Engineer: The target is an ArsR family transcriptional regulator from an unclassified Geomicrobium, possibly a single domain of it: MNPTAVFKALADDTRRQMIEMLRERNHSAGEFAAVFNMSKPSITNHLNILHGANLVYREKKGQYVIYSLNMTLLQEAMLWLQKMSKGDEQ

The starting binder is this nanobody, numbered sequentially along its chain: QVQLVESGGGLVQAGASLRLSCAASGSISSRGSYVMGWYRQAPGKQRELVAAILNAIDFENYADSVKGRFTISRDRAKNMVYLQMNSLKPEDTAVYYCNFKEFSYVDDEESWGQGTQVTVSS

The two are predicted to dock like this:
Amino acid sequence: MNPTAVFKALADDTRRQMIEMLRERNHSAGEFAAVFNMSKPSITNHLNILHGANLVYREKKGQYVIYSLNMTLLQEAMLWLQKMSKGDEQ
Amino acid sequence: QVQLVESGGGLVQAGASLRLSCAASGSISSRGSYVMGWYRQAPGKQRELVAAILNAIDFENYADSVKGRFTISRDRAKNMVYLQMNSLKPEDTAVYYCNFKEFSYVDDEESWGQGTQVTVSS
């Protein structure tokens, strides 16, 4: 887990909302573009930031690219914050 | 083709509430995903998103200017979408449009309603 990349990726309200949606089910870029009323390139930039932080997986299914949440990484980030809040343990 | 009919607009005083309704009819994919939403356009301004709901998971998105005051909801059985507008401000004065966007391989399929006027007096 790269904490800098993860926290930079989560520092945006749109990207946090994308994570909320992905907790419910997988989504395509088109679904994100429509619900946020953003262009496909703008949505793709957000998704690339999430993917670069390993917060999402992407899979081509036919002509669509489907994104899914990497819950394991989110759980690792939570544990890292918990460890930091206790102020000691390595 | 999806047809949209809005209702519920009107003239109200600041602080009042209104509920807009949008009836969707026509060929709505039962297997697909779609977004219904509300946009508004004030004179001399661009049309802007107010609220949207993704049918598959009922995910709601709101413009910052209306968060906490407006609520989008839907009746899945009747293909209705609603906008409950509380604590209305003069800045909310606009024509409100219902929007339907269906996800397929072709992302640009969408329909608009005719619009309903909302006027909020100070």
């Amino acid at each position: 887990m790269n904490p800098t990349a993860v926290f930079k990726a989560l520092a945006d309200d749109t990207r946090r909302q994308m994570i909320e949606m992905l907790r419910e089910r997988n989504h395509s870029a088109g679904e994100f573009a429509a619900v946020f009323n953003m262009s496909k390139p703008s949505i793709t930039n957000h998704l690339n930031i999430l993917h670069g932080a390993n917060l999402v997986y992407r899979e081509k299914k036919g002509q669509y690219v489907i994104y899914s949440l990497n819950m394991t990484l989110l759980q690792e980030a939570m544990l890292w914050l918990q460890k930091m809040s206790k102020g000691d343990e390595q | 083709q999806v047809q949209l009919v809005e209702s519920g607009g009107g003239l109200v005083q600041a602080g009042a509430s209104l509920r807009l309704s949008c009836a969707a009819s026509g060929s709505i994919s039962s297997r697909g995903s779609y977004v219904m939403g509300w946009y508004r356009q004030a004179p001399g301004k661009q049309r802007e998103l107010v609220a949207a709901i993704l049918n598959a998971i009922d995910f709601e998105n709101y413009a910052d200017s209306v968060k906490g005051r407006f609520t989008i909801s839907r009746d899945r059985a009747k293909n209705m979408v609603y906008l409950q507008m509380n604590s209305l401000k003069p800045e909310d004065t606009a024509v409100y449009y219902c929007n339907f966007k269906e996800f397929s391989y072709v992302d640009d399929e969408e329909s608009w309603g005719q619009g309903t006027q909302v006027t909020v007096s100070s």

How does it sit on the target?

Analyst: The model cannot place it with confidence. Every structure and binding outcome we discuss comes from computation, not measurement.

Engineer: What does D107N, in the binder's CDR3, do?

Analyst: Predicted stability is essentially unchanged. The asparagine grazes target Y64, but with no reliable earlier pose, there is little to compare. The starting design stays.

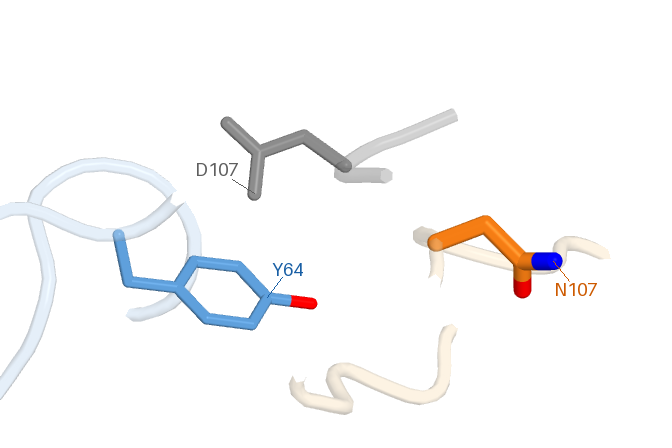
D107N near target Y64, with the old binder overlaid on the new pose, the old side chain gray, the new one orange and target residues blue. In every panel, a dashed line is a polar contact in that particular model; the discussion ignores those that don't recur across predictions.

Engineer: And N61E in CDR2?

Analyst: It is computed to be unfavorable. Neither version has a dependable pose, so contacts cannot say why.

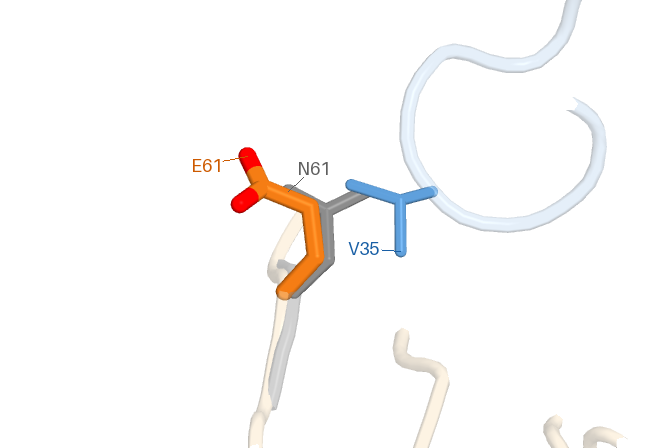
N61E and target V35, with the old binder overlaid on the new pose.

Engineer: What about I57A, in the same loop?

Analyst: That mutation is predicted to destabilize the complex. Alanine offers less hydrophobic surface, which may matter, but both placements are uncertain.

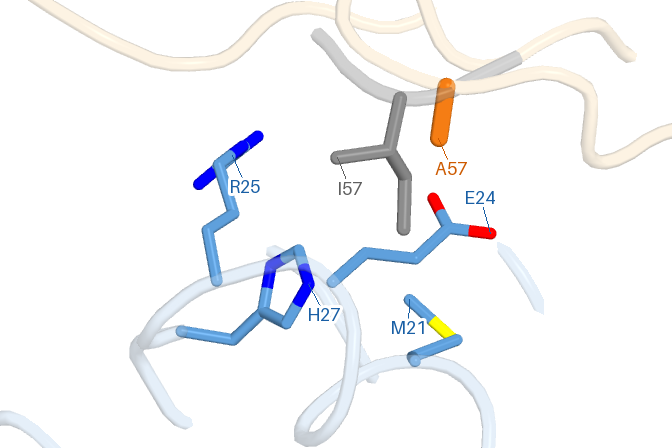
I57A with target M21, E24, R25 and H27.

Engineer: How do K101I and Y105E fare together in CDR3?

Analyst: The pair is computed to be favorable, and becomes the best design so far. A pose emerges in which I101 brushes target A34 and E105 rests against target Y64. Both mutations make the loop's charge more negative, but their contributions cannot be separated.

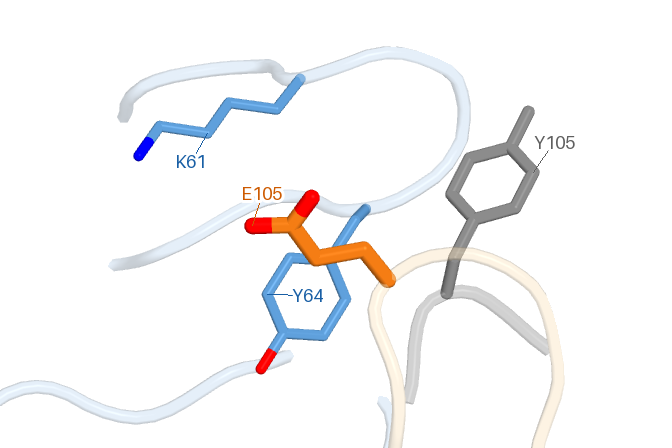
Y105E with target K61 and Y64, with the old binder overlaid on the new pose.

Engineer: Suppose S33R is added in CDR1.

Analyst: It is predicted to stabilize the complex, and is carried forward. Serine hydrogen-bonds to target R25 and E31. Arginine forms a salt bridge with E31, hydrogen-bonds to target N26, including its backbone, and lies against Y64 and I66. Its reach and charge probably outweigh sitting near the positive R25.

Elsewhere, binder R31 gains a backbone hydrogen bond to target R25, binder L54 meets target H27, and binder E105 meets target K61, while binder Y39 lets go of target N37.

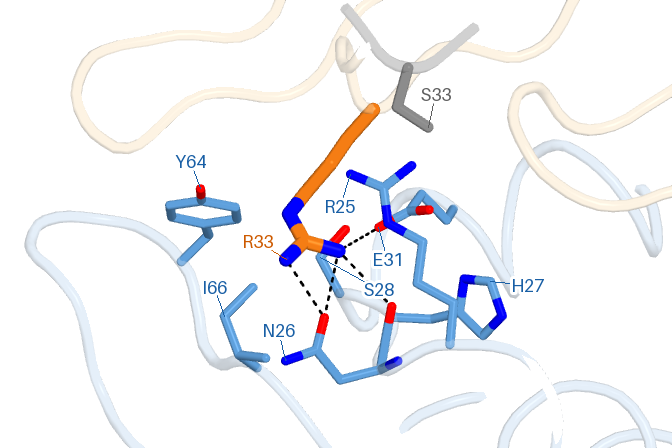
S33R with target R25, N26, H27, S28, E31, Y64 and I66.

Engineer: What happens with F103I and E105D in CDR3?

Analyst: Together they are computed to be strongly unfavorable, and the pose becomes uncertain. In the best design so far, F103 covers target G30, E31 and A34, while E105 lies against target K61 and Y64 and makes a backbone-to-backbone hydrogen bond with Q63. Losing the flat ring or shortening the acid could each spoil that fit.

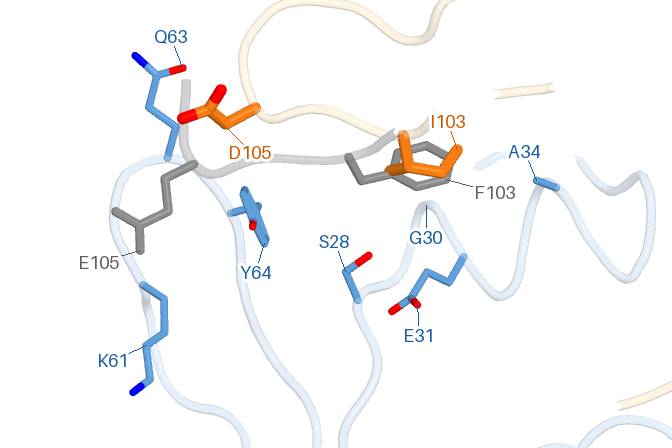
F103I and E105D with target S28, G30, E31, A34, K61, Q63 and Y64.

Engineer: Back at binder position 107, what about D107E?

Analyst: This one is computed to be favorable, and joins K101I, Y105E and S33R in the best design so far. Aspartate has no stable contact, whereas the longer glutamate just reaches target Q63. Binder R33 also settles against target R25, binder L54 meets target V35, and binder R31 comes near R25's like charge. So faint a contact at 107 hardly explains the gain alone.

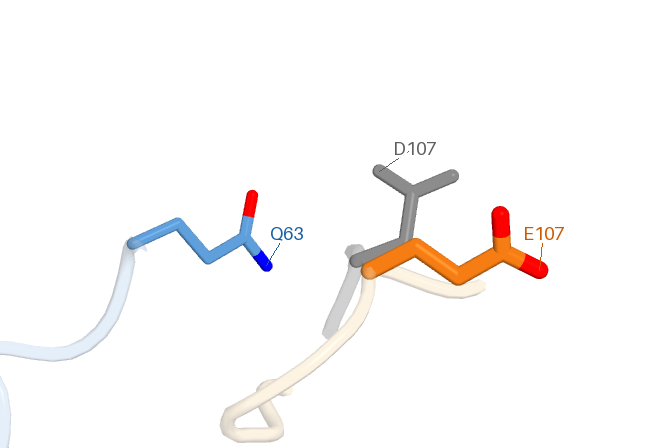
D107E with target Q63.

Engineer: And its neighbor, with D108A?

Analyst: A large destabilization is predicted. Aspartate hydrogen-bonds to target Q63, which alanine's methyl group cannot do. Binder R33 also loses target I66, and binder L54 loses target V35, suggesting that this bond helps seat the other loops.

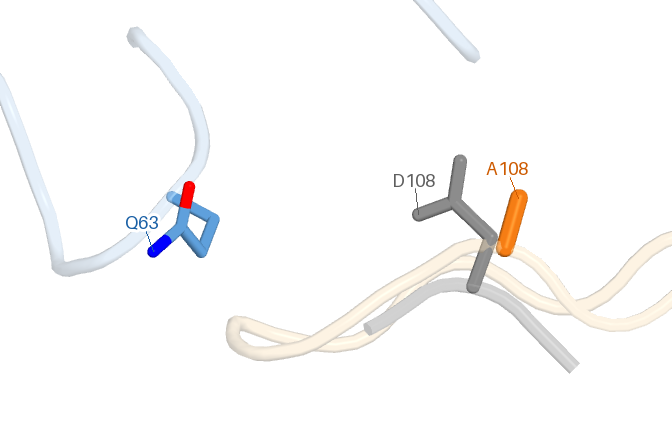
D108A with target Q63.

Engineer: How about G32R in CDR1 with F59Q in CDR2?

Analyst: That variant is computed to be highly unfavorable, and has no trustworthy pose. Binder G32 only skims target R25, but F59 nestles against target Q17, M21, V35 and F36. Glutamine seems a poor match for that mostly hydrophobic patch, and arginine might repel R25. Either could be responsible.

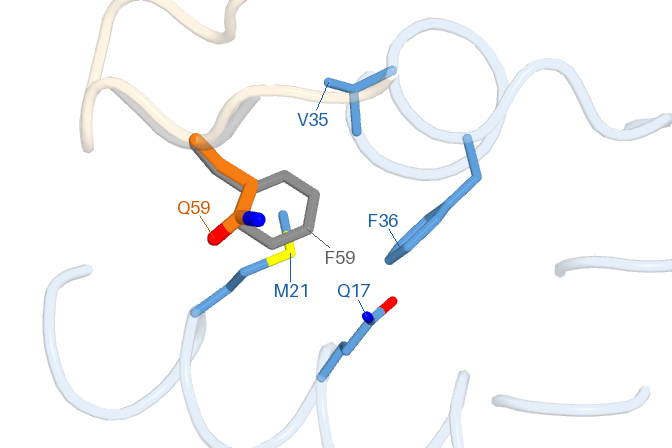
F59Q with target Q17, M21, V35 and F36, with the variant overlaid on the earlier design's pose.

Engineer: What does E107G do?

Analyst: The complex is predicted to be destabilized. Glycine grazes target Q63 just as glutamate does, so the contacts leave this unexplained. Extra loop flexibility is one possibility.

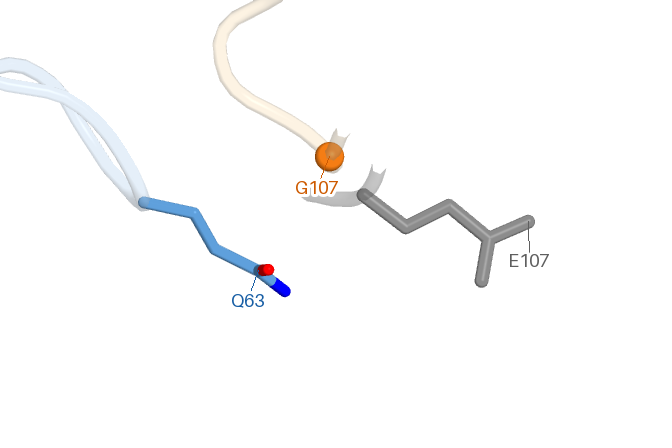
E107G with target Q63.

Engineer: What if R33S is combined with E107T?

Analyst: The combination is computed to be very unfavorable. Serine hydrogen-bonds to target R25 and E31, but the salt bridge and the bonds to N26 disappear, and threonine has no lasting contact. Binder Y39 returns to target N37, while binder R31 loses its bond to R25. Given the earlier S33R result, the missing arginine is a likely contributor.

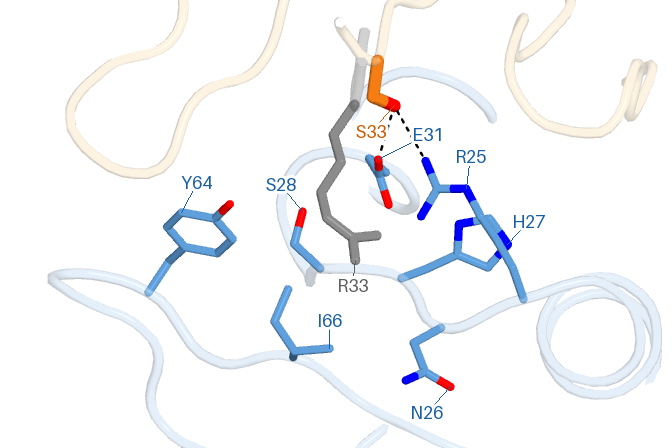
R33S with target R25, N26, H27, S28, E31, Y64 and I66.

Engineer: What about E105Q?

Analyst: It is predicted to destabilize the complex. Glutamine keeps the packing against target K61 and Y64 and the backbone bond to Q63, though binder L54 loses target V35. The two side chains are similar in shape, so I infer that negative charge near K61 helps, even without a modelled salt bridge.

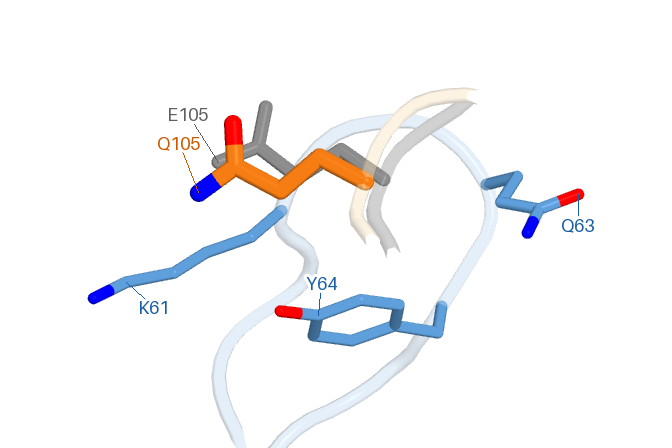
E105Q with target K61, Q63 and Y64.

Engineer: And R33L together with S104Q in CDR3?

Analyst: They are predicted to destabilize it severely, leaving no reliable placement. Leucine cannot reproduce arginine's polar bonds to target E31 and N26. Binder S104 makes a backbone hydrogen bond to target Q63, which a larger side chain might disturb. The two effects are not separable here.

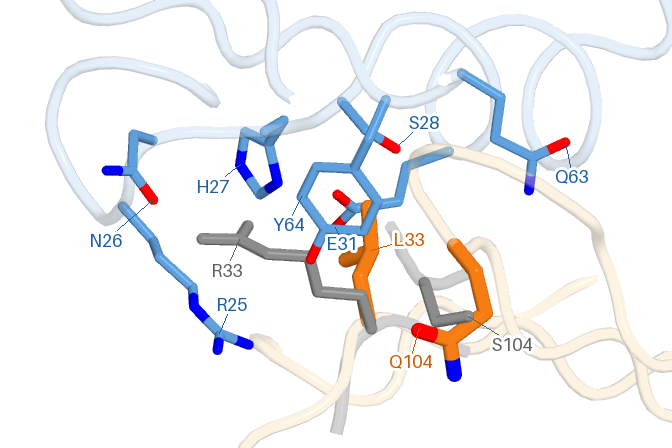
R33L and S104Q with target R25, N26, H27, S28, E31, Q63 and Y64, with the variant overlaid on the earlier design's pose.

Engineer: What does R33S do by itself?

Analyst: Alone, it is computed to be strongly unfavorable. Serine keeps only a hydrogen bond to target E31, giving up the salt bridge, the bonds to N26 and the packing against R25 and I66. Binder R31 and L54 lose contacts too. This isolates position 33, where arginine appears to anchor the loop.

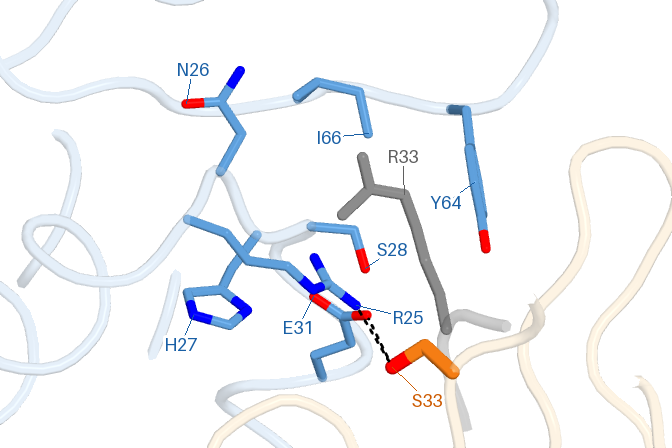
R33S with target R25, N26, H27, S28, E31, Y64 and I66.

Engineer: How do L54K in CDR2 and S104R fare?

Analyst: The prediction is a sharp destabilization, with no dependable pose. Binder L54 fits against target H27, E31 and V35, and lysine could put a charge into that packing. Arginine at 104 adds bulk and positive charge beside the bond to target Q63. Neither can be singled out.

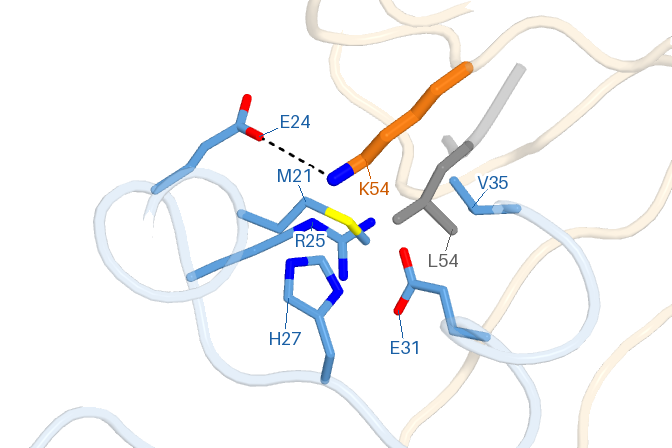
L54K with target M21, E24, R25, H27, E31 and V35.

Engineer: And A52G in CDR2 with S104D?

Analyst: These are computed to be highly unfavorable, and the placement is again uncertain. Glycine removes the methyl group that touches target V35, while aspartate replaces the serine bonded to target Q63. All three replacements of S104 come in strongly unfavorable variants, but each has a partner mutation, so serine's importance is only suggested.

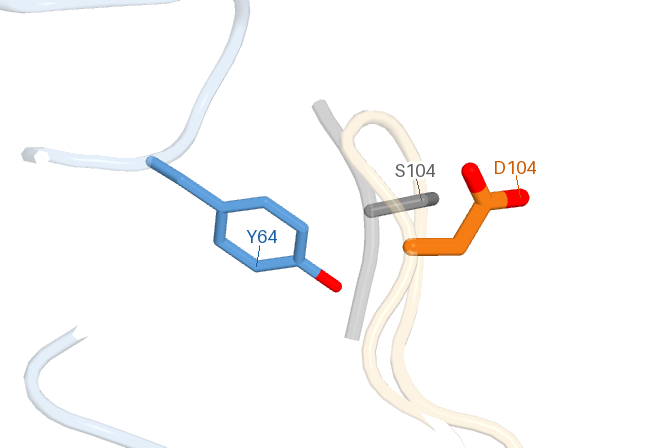
S104D with target Y64.

Engineer: What about G32K?

Analyst: It is predicted to destabilize the complex. Lysine, like glycine, only brushes target R25. However, binder R31 loses its backbone bond to R25 and binder R33 its packing there, while binder I57 gains that contact. The loop may need glycine's flexibility, or may tolerate another positive charge poorly.

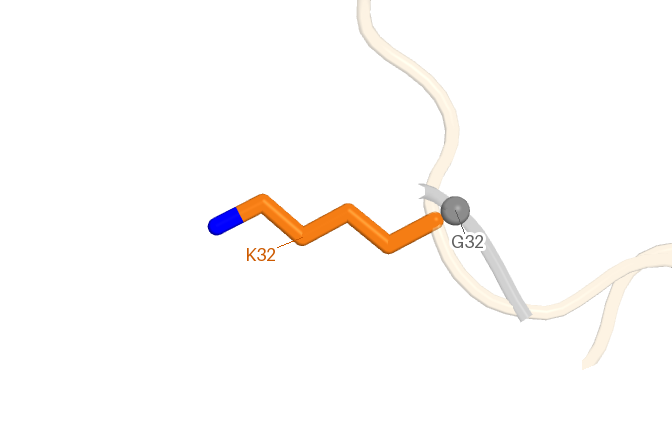
G32K, with no target residue close enough to be drawn.

Engineer: What about R31S in CDR1 with V106E in CDR3?

Analyst: The pair is computed to be unfavorable. Serine removes a like charge near target R25, but loses the backbone hydrogen bond and keeps only a light touch. Position 106 goes from grazing target Q63 to a backbone hydrogen bond with it. That trade apparently does not pay, though neither mutation is isolated.

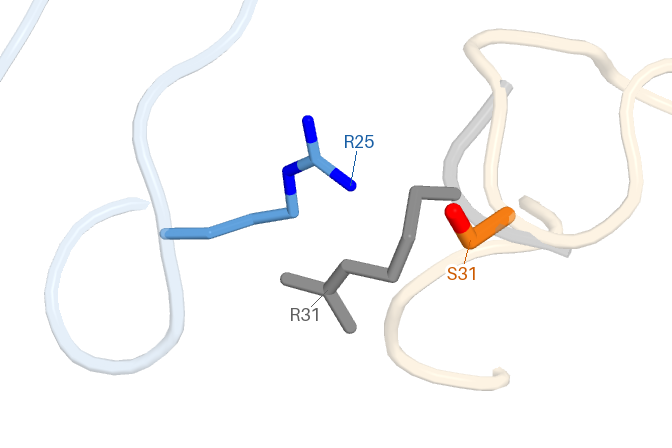
R31S with target R25.

Engineer: And N55K in CDR2?

Analyst: A large destabilization is predicted, and the pose becomes unreliable. Asparagine makes only marginal contact with target R25, so lost contacts explain little. Lysine may repel that arginine or alter the loop's shape.

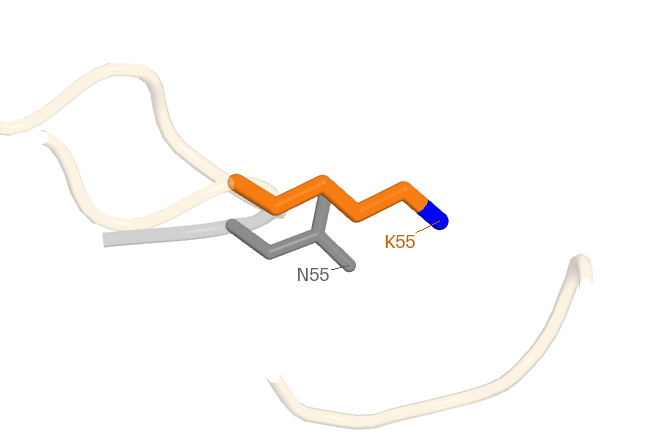
N55K, with no target residue close enough to be drawn.

Engineer: Which design comes out best overall?

Analyst: The one carrying S33R, K101I, Y105E and D107E. It is predicted to form a far more stable complex than the start, with moderate confidence in the interface. Its sequence is: QVQLVESGGGLVQAGASLRLSCAASGSISSRGRYVMGWYRQAPGKQRELVAAILNAIDFENYADSVKGRFTISRDRAKNMVYLQMNSLKPEDTAVYYCNFIEFSEVEDEESWGQGTQVTVSS

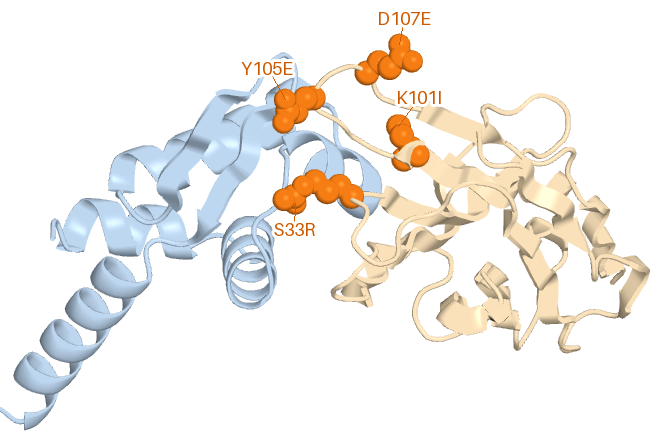
The whole final complex, with the target pale blue, the binder pale orange and side chains that differ from the start as orange spheres.

Engineer: So what does this target want from a binder?

Analyst: The predictions favor arginine at binder position 33, long enough to pair with target E31 and bond to N26. Along the target's K61, Q63 and Y64, they favor an acidic CDR3: glutamate at 105, aspartate at 108 to hydrogen-bond to Q63, and, for less clear reasons, glutamate at 107. The backbones of binder S104 and E105 also hold Q63.

The modelled interface relies on hydrophobic side chains too. Binder F103 covers target G30, E31 and A34, binder A52, L54 and F59 gather around target V35, and binder I57 lies against target M21, E24 and H27. Of these, only position 57 is changed alone. Binder N61 adds a hydrogen bond to the backbone of target V35.

The predictions argue against shortening R33, removing the acids at 105, 107 or 108, putting an acid at 61, and adding lysine at 32 or 55 near target R25. More tentatively, they favor keeping S104 small and the hydrophobic contacts intact.